A lone tyrosine sits in the loop between a β-strand and a helix near the N-terminus of the putative sigma 54 modulation protein from Ralstonia pickettii. Strand, loop and helix together form the site addressed here by a 118-residue nanobody. Every structure and binding outcome below comes from prediction, and none has been measured.

The target sequence is: MAVSLDISFQDVPYSKDIEEAVIQQSNQLDHLSEVIARCRVCVIRGQKPLPERKTINVRIDVMTRHHSHVCGIGSDANAGVALRDAFAHVVRLLDGTALPGSEPAAALTRFG

The starting nanobody is: EVQLQASGGGLVQPGGSLRLSCAASGIDTLKYRMSWYRQAPGKQREVVATIVKDHITTYQDSVEGRFTISRDMAKNTVYLQMNSLKPEDTAVYFCNAENLRDPRLNYWGQGTQVTVSS

This is the structural model for those sequences.
């Protein structure tokens, strides 16, 4: 019970299976619980021009206790893969630095 | 016997606020996914917000930023604070409890009507 999560489904119908996957995959952040103040996971419909295979975009916004903000992303037709990739991205951003804070704010501005 | 008593609905103007309450008896809400669902006339019932344990919340995109789900442990009660209400939020709202280990243990409260009209 290490990290508080706020989950949002944006243009994607609510799915209990996806919610459970988010919770399960958030365990990747357990070793970072003392660093992370807030974690928001947005599950978003991807914008593919060919809707035969719909993609799911996952954006994970993390605010650290040192007021840094990182954003991990993942995209795949399979929501579980998109989630795994997004959480792995966040872990790399937070583990790969010895510094408080992480990705520059400029890297996040393109998502709105 | 398990009972979920939903209350707090009413008539409100657009931009207004309401707080729904779901008082639970016969279960420990910490062992359940506690949810608010809503059903507008002619539409299927849809999830609005869920809370698992005290720290994992989920929201439908149409209510994100406007609604907040919370729990009072001492009263074994789950709340839905609804702000900035819109006519499209008009529906009957239902409280649901689904056991985290056994989805067959699934309980519904009676609905409470929320009407947002000019």
């Amino acid at each position: 019970m290490a990290v508080s999560l706020d989950i949002s489904f944006q243009d994607v119908p609510y799915s209990k299976d996806i919610e459970e996957a988010v919770i399960q995959q958030s365990n990747q952040l357990d070793h970072l619980s003392e660093v992370i103040a807030r974690c928001r996971v947005c599950v978003i419909r991807g914008q593919k021009p060919l809707p035969e295979r719909k993609t799911i975009n996952v954006r994970i916004d993390v605010m650290t206790r040192h007021h840094s903000h990182v954003c991990g992303i993942g995209s795949d037709a399979n929501a579980g893969v998109a989630l795994r990739d997004a959480f792995a991205h966040v872990v790399r951003l937070l583990d790969g630095t010895a510094l408080p804070g992480s990705e520059p704010a400029a890297a996040l501005t393109r998502f709105g | 016997e398990v009972q979920l008593q939903a209350s707090g609905g009413g008539l409100v103007q657009p931009g207004g606020s309401l707080r729904l309450s779901c008082a639970a008896s016969g279960i420990d809400t910490l062992k359940y996914r506690m949810s608010w669902y809503r059903q507008a006339p002619g539409k299927q019932r849809e999830v609005v917000a869920t809370i698992v344990k005290d720290h994992i919340t989920t929201y439908q995109d149409s209510v994100e930023g406007r609604f907040t789900i919370s729990r009072d442990m001492a009263k074994n009660t789950v709340y839905l604070q609804m702000n900035s209400l819109k006519p499209e939020d008009t529906a009957v709202y239902f409280c649901n409890a689904e056991n985290l280990r056994d989805p067959r243990l699934n309980y519904w409260g009676q609905g409470t009507q929320v009407t947002v009209s000019s």

Numbering runs sequentially along each chain, with no antibody scheme, and target residues are always labelled as such. In the starting model, the nanobody's CDR2 lies along the target strand, with H55, T57, Y59 and the framework residue D61 making backbone hydrogen bonds to it. V47, T50 and T58 gather around the tyrosine, target Y14, while R33 and E98 meet charged residues on the helix. Each variant is compared with its parent, the best design so far.

## R33Q

With R33Q, predicted binding to the target drops sharply. In the parent, this CDR1 arginine forms salt bridges with target E19 and E20 and rests against target K16. Glutamine can hydrogen bond, but it is shorter and neutral, so it probably cannot serve these neighbouring acids in the same way. The variant finds no reliable placement on the target.

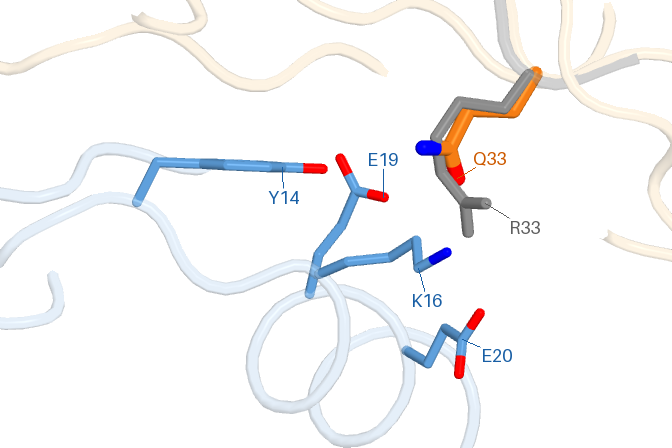
R33Q is overlaid on the parent's pose, with the old side chain gray, the new one orange, and target Y14, K16, E19 and E20 blue. These views use one predicted model apiece and draw its polar contacts as dashes; only those that persist from model to model count as bonds in the text.

## T58M and E98K

The T58M, E98K variant looks like a far worse binder than the parent in the prediction. T58 in CDR2 nestles against target I7, F9 and Y14 and hydrogen bonds to target E19, while E98 in CDR3 pairs with target K16. Methionine adds length and removes the hydroxyl, and lysine sets one positive charge opposite another. No dependable complex emerges, and either swap could be responsible.

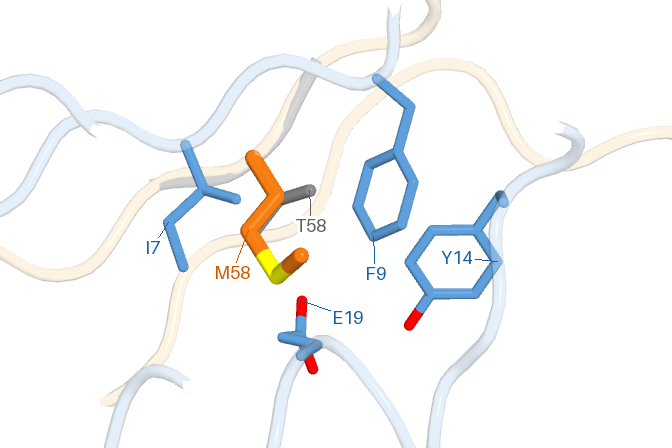
T58M is overlaid on the parent's pose beside target I7, F9, Y14 and E19.

## E98Y

The E98Y variant is expected to bind much less avidly than the parent. Tyrosine cannot reproduce the salt bridge to target K16, and the model no longer settles on a binding mode. Because this swap stands alone, it suggests that position 98 needs its negative charge, has little room for a ring, or both.

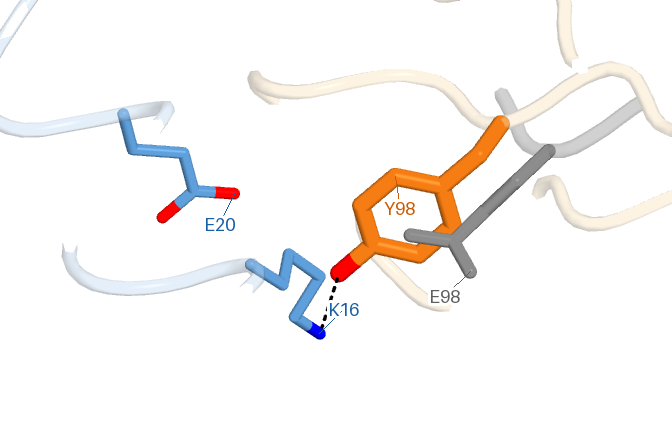
E98Y is shown with target K16 and E20.

## V52I

Given V52I, computed binding rises. Valine at this CDR2 position has no lasting contact with the target, whereas isoleucine just grazes target E19 and I23. The extra carbon may fill a little space beside the helix while preserving a branched, hydrophobic shape. I52 is carried forward.

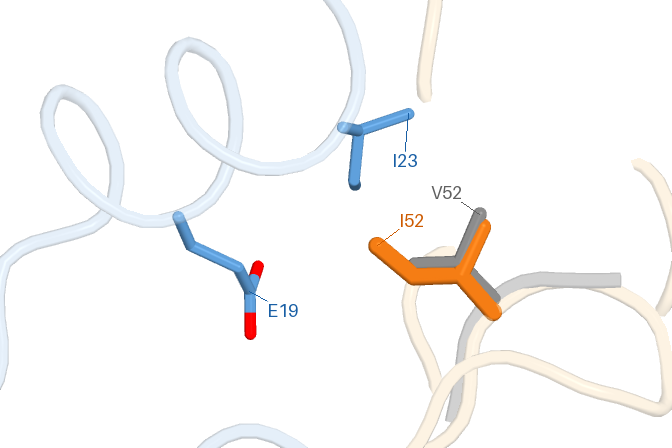
V52I is shown with target E19 and I23.

## I52Y

The I52Y variant is modelled as a far worse binder than its parent. The light contact with target E19 and I23 gives way to a complex too uncertain to interpret. A plausible reading is that a space suited to isoleucine cannot accept a long, rigid ring.

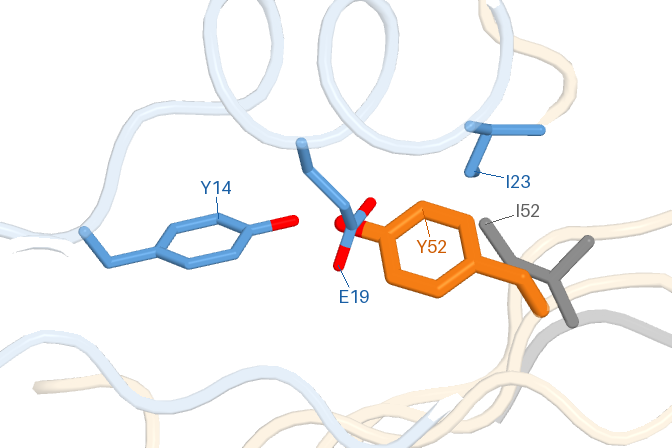
I52Y is overlaid on the parent's pose beside target Y14, E19 and I23.

## Y59R

The Y59R variant is predicted to bind more avidly than the parent. Arginine keeps this CDR2 position's backbone hydrogen bond to target I7, adds one to target F9, and forms a salt bridge with target D6. It also approaches the positively charged target R40, but the gains along the strand appear to outweigh that repulsion. R59 joins I52 in the parent.

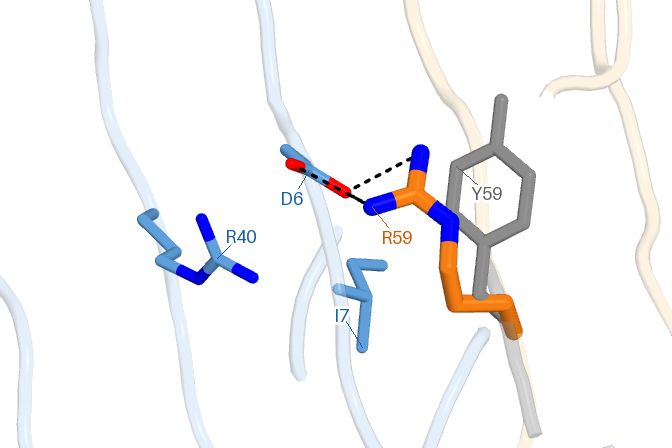
Y59R is shown with target D6, I7 and R40.

## T58K

With T58K, modelled binding falls steeply. Lysine might seem a natural partner for target E19, to which threonine hydrogen bonds. Yet threonine also fits against target I7, F9 and Y14, and a long, charged chain is probably hard to house in that largely nonpolar corner. The prediction offers no trustworthy pose.

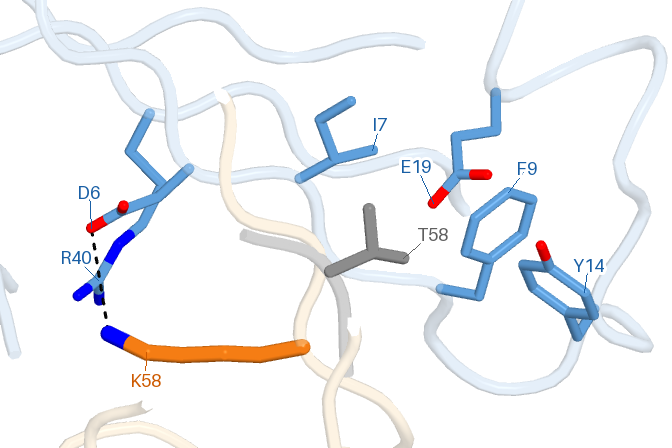
T58K is shown with target D6, I7, F9, Y14, E19 and R40.

## T57V and P103D

In the model, the T57V, P103D variant looks like a worse binder than the parent. T57 pairs through its backbone with target L5 and I7 and also hydrogen bonds to target D6. Valine instead leans on target I7 and E19. In CDR3, D103 forms a salt bridge with target K16, which proline only brushes.

The nanobody also shifts. I52 sits more snugly against the helix, but V47 leaves target Y14, and H55 trades its backbone bond to target L5 for simple packing. The lost strand pairing may cost more than the new contacts return, although the effects of the swaps cannot be separated.

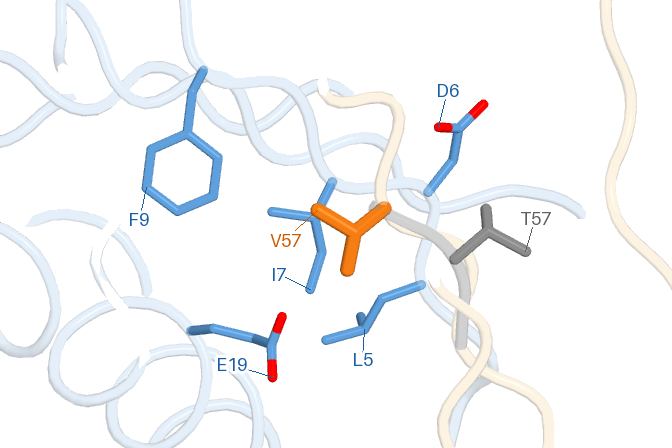
T57V is shown with target L5, D6, I7, F9 and E19.

## I52H

The I52H variant is expected to bind less avidly than the parent. Histidine presses against target I23, where isoleucine only skims target E19 and I23, and R59 no longer lies close to target R40. Neither change looks harmful, so the contacts do not explain the decline.

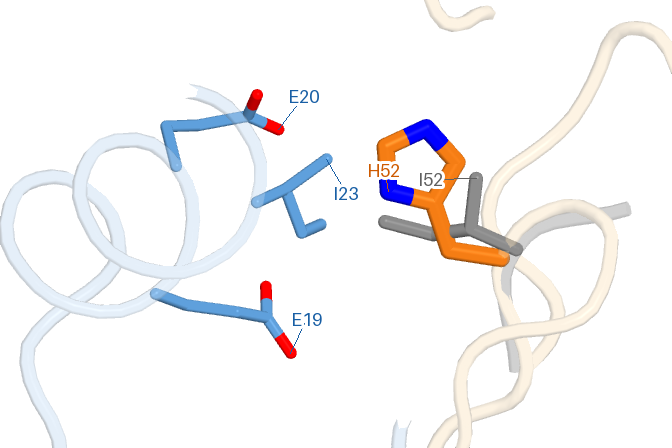
I52H is shown with target E19, E20 and I23.

## R33K and E98L

Given R33K and E98L together, predicted binding drops a long way. K33 keeps the salt bridge to target E19 and hydrogen bonds to target Y14, but loses arginine's hold on target E20 and K16. L98 makes no persistent contact, so the salt bridge to target K16 disappears too. Both swaps thin the charge pairing along the helix, and their shares of the loss are unknown.

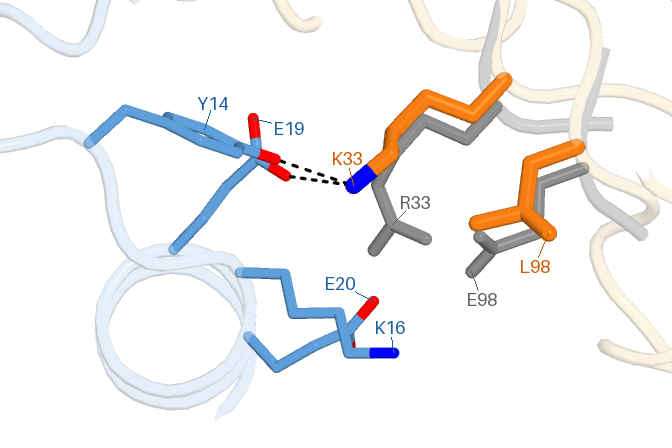
R33K and E98L are shown with target Y14, K16, E19 and E20.

## E98D

The E98D variant comes out of the prediction as a better binder than the parent. Aspartate retains the salt bridge to target K16, and R33 gains a hydrogen bond to target Y14. The shorter acid has less flexibility to lose on binding and may let R33 settle more favourably. D98 is kept alongside I52 and R59.

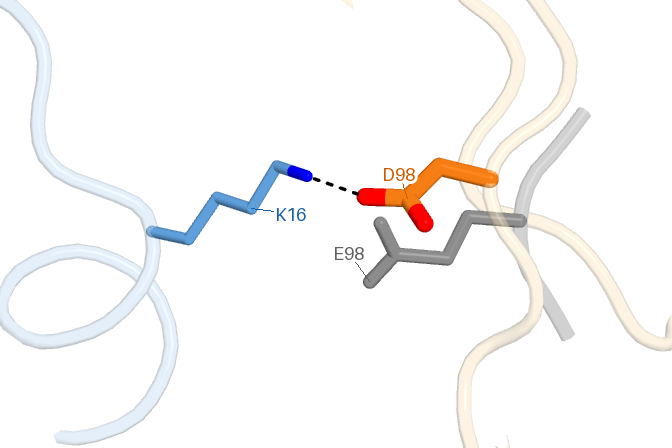
E98D is shown with target K16.

## I52T

The I52T variant is predicted to bind far less avidly than the parent. Threonine is branched like isoleucine, but smaller and polar, and the model cannot place this nanobody with confidence. Valine, which is about threonine's size, supports a defined complex in the starting design. That points to polarity as the likelier problem near target I23.

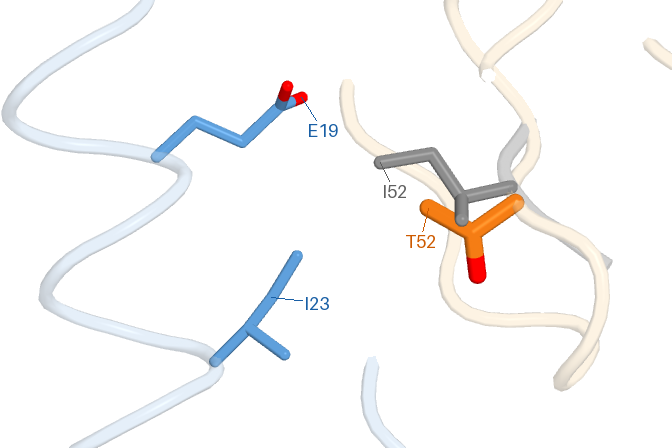
I52T is shown with target E19 and I23.

## R59Y

With R59Y, which restores the starting residue, computed binding drops sharply. Tyrosine holds the backbone bond to target I7 but gives up both the backbone bond to target F9 and the salt bridge to target D6. Swaps in both directions now favour arginine, strengthening the inference that these contacts matter.

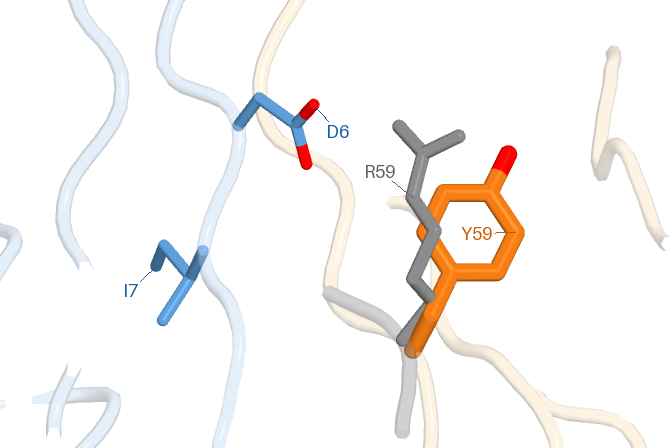
R59Y is shown with target D6 and I7.

## I52K

As modelled, the I52K variant looks like a much worse binder than the parent. Lysine reaches target E20 for a salt bridge and lies against target I23, seemingly an advance on isoleucine's faint contacts. Elsewhere, D61 comes close to another acid, target D11. That repulsion, or the cost of partly stripping water from lysine, may contribute. A new salt bridge alone is weak evidence of a better design.

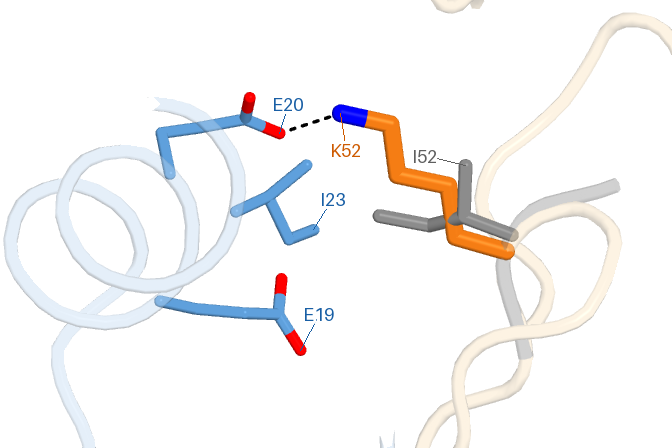
I52K is shown with target E19, E20 and I23.

## T58F

The T58F variant is expected to bind far less avidly than the parent. Phenylalanine touches target F9 and Y14 but loses threonine's contact with target I7 and its hydrogen bond to target E19. T50 also parts from target Y14 and E19, and H55 from target A2. The ring seems to wedge apart a closely fitted region despite having aromatic neighbours.

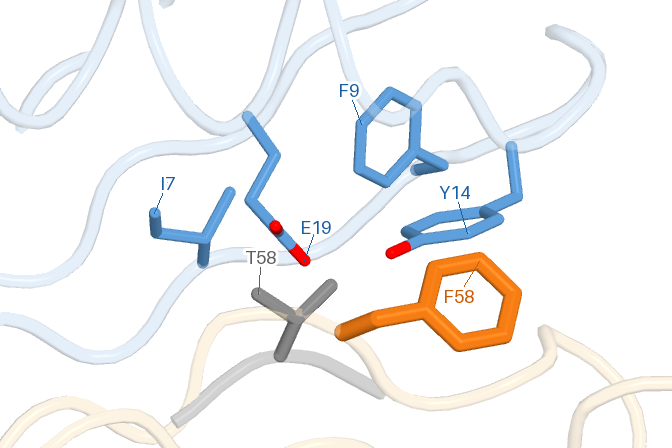
T58F is shown with target I7, F9, Y14 and E19.

## R33Y

Given R33Y, predicted binding falls heavily. Arginine's network with target Y14, K16, E19 and E20 is gone, and the nanobody adopts a different pose, with Y33 against target I73 and H89 and hydrogen bonded to the backbone of target I73. The move suggests that the original arrangement depends on R33 gripping the helix.

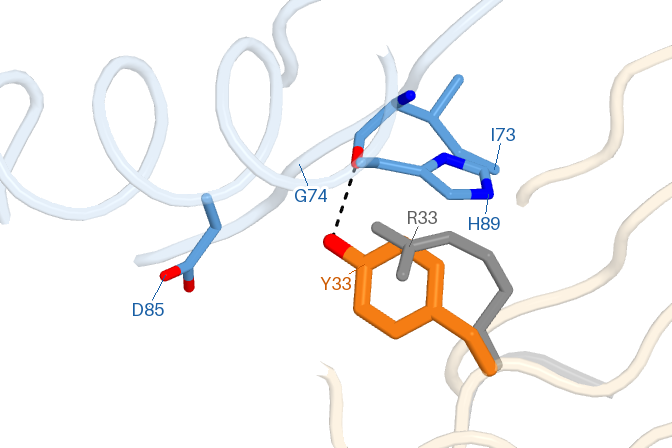
R33Y is shown with target I73, G74, D85 and H89, with the parent overlaid on the variant's pose.

## K53G and T57R

The K53G, T57R variant is modelled as a better binder than the parent. Neither lysine nor glycine at CDR2 position 53 contacts the target consistently, and R57 makes the same backbone bonds to target L5 and I7 as threonine. The contacts therefore leave the gain unexplained. Glycine might ease the CDR2 turn, or arginine might suit the generally acidic site, but neither swap is tested alone. Both pass into the parent.

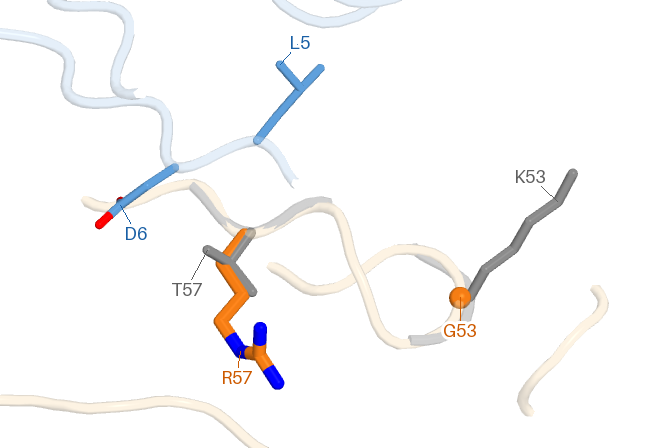
T57R and K53G are shown with target L5 and D6.

## T58S

The T58S variant is predicted to bind about as well as the parent. Serine keeps the hydrogen bond to target E19 and the contact with target Y14 but, lacking threonine's methyl group, loses target I7 and F9. Q60 gains a hydrogen bond to the backbone of target Y14, which may compensate. Small size and a hydroxyl seem to be the essentials here. The parent retains T58.

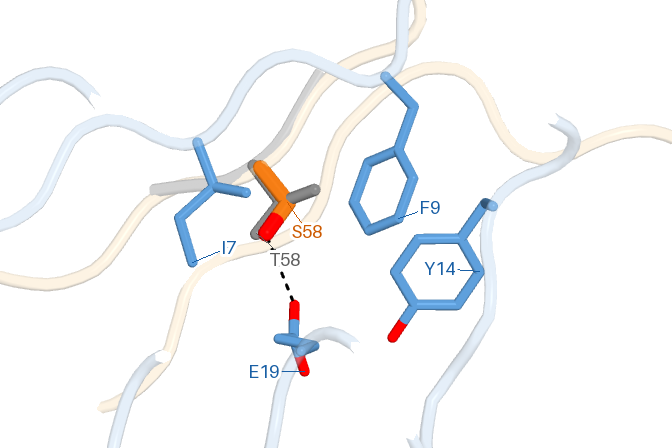
T58S is shown with target I7, F9, Y14 and E19.

## R33K and R59K

With R33K and R59K, computed binding drops steeply. K33 holds target Y14 and E19 but again misses target E20. K59 keeps the backbone bonds and rests on target S8, yet makes no salt bridge to target D6. Although T58 gains packing against target E19, the framework residue E64 loses its bonds to target S8 and R40. Net charge is unchanged, so arginine's reach and broad guanidinium group probably matter at one or both positions.

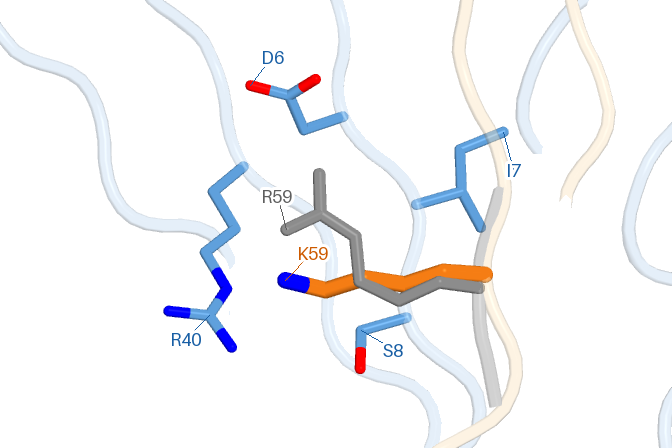
R59K is shown with target D6, I7, S8 and R40.

## What the target wants

The best design overall is the K53G, T57R variant, which also inherits V52I, Y59R and E98D. It is predicted to bind far better than the starting nanobody, and its interface is modelled with confidence.

Its sequence is: EVQLQASGGGLVQPGGSLRLSCAASGIDTLKYRMSWYRQAPGKQREVVATIIGDHIRTRQDSVEGRFTISRDMAKNTVYLQMNSLKPEDTAVYFCNADNLRDPRLNYWGQGTQVTVSS

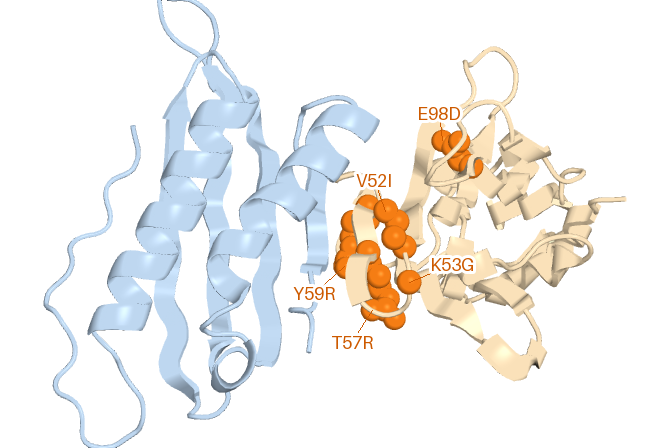
The whole final complex is shown with the target pale blue, the binder pale orange, and side chains that differ from the start as orange spheres.

The predictions favour a binder that pairs with the target strand from L5 to F9, using the backbones of H55, R57, R59 and D61. Arginine is preferred at position 59, where it also reaches target D6. Position 57 maintains the pairing as threonine or arginine, and the best design combines arginine with G53.

Along the helix, they favour matched charges of a particular shape: arginine at 33 to span target E19 and E20, and an acid at 98, preferably aspartate, for target K16. Between strand and helix, position 58 does best with a small hydroxyl side chain that touches target Y14 and bonds to target E19. Position 52 prefers a modest aliphatic group near target I23, ideally isoleucine.

The changes to avoid, by these predictions, are bulk at 58, polar or aromatic residues at 52, replacement of the arginines at 33 and 59, and loss of the acid at 98. Any new contact should be weighed against what it displaces, especially the strand pairing and the close fit around target Y14.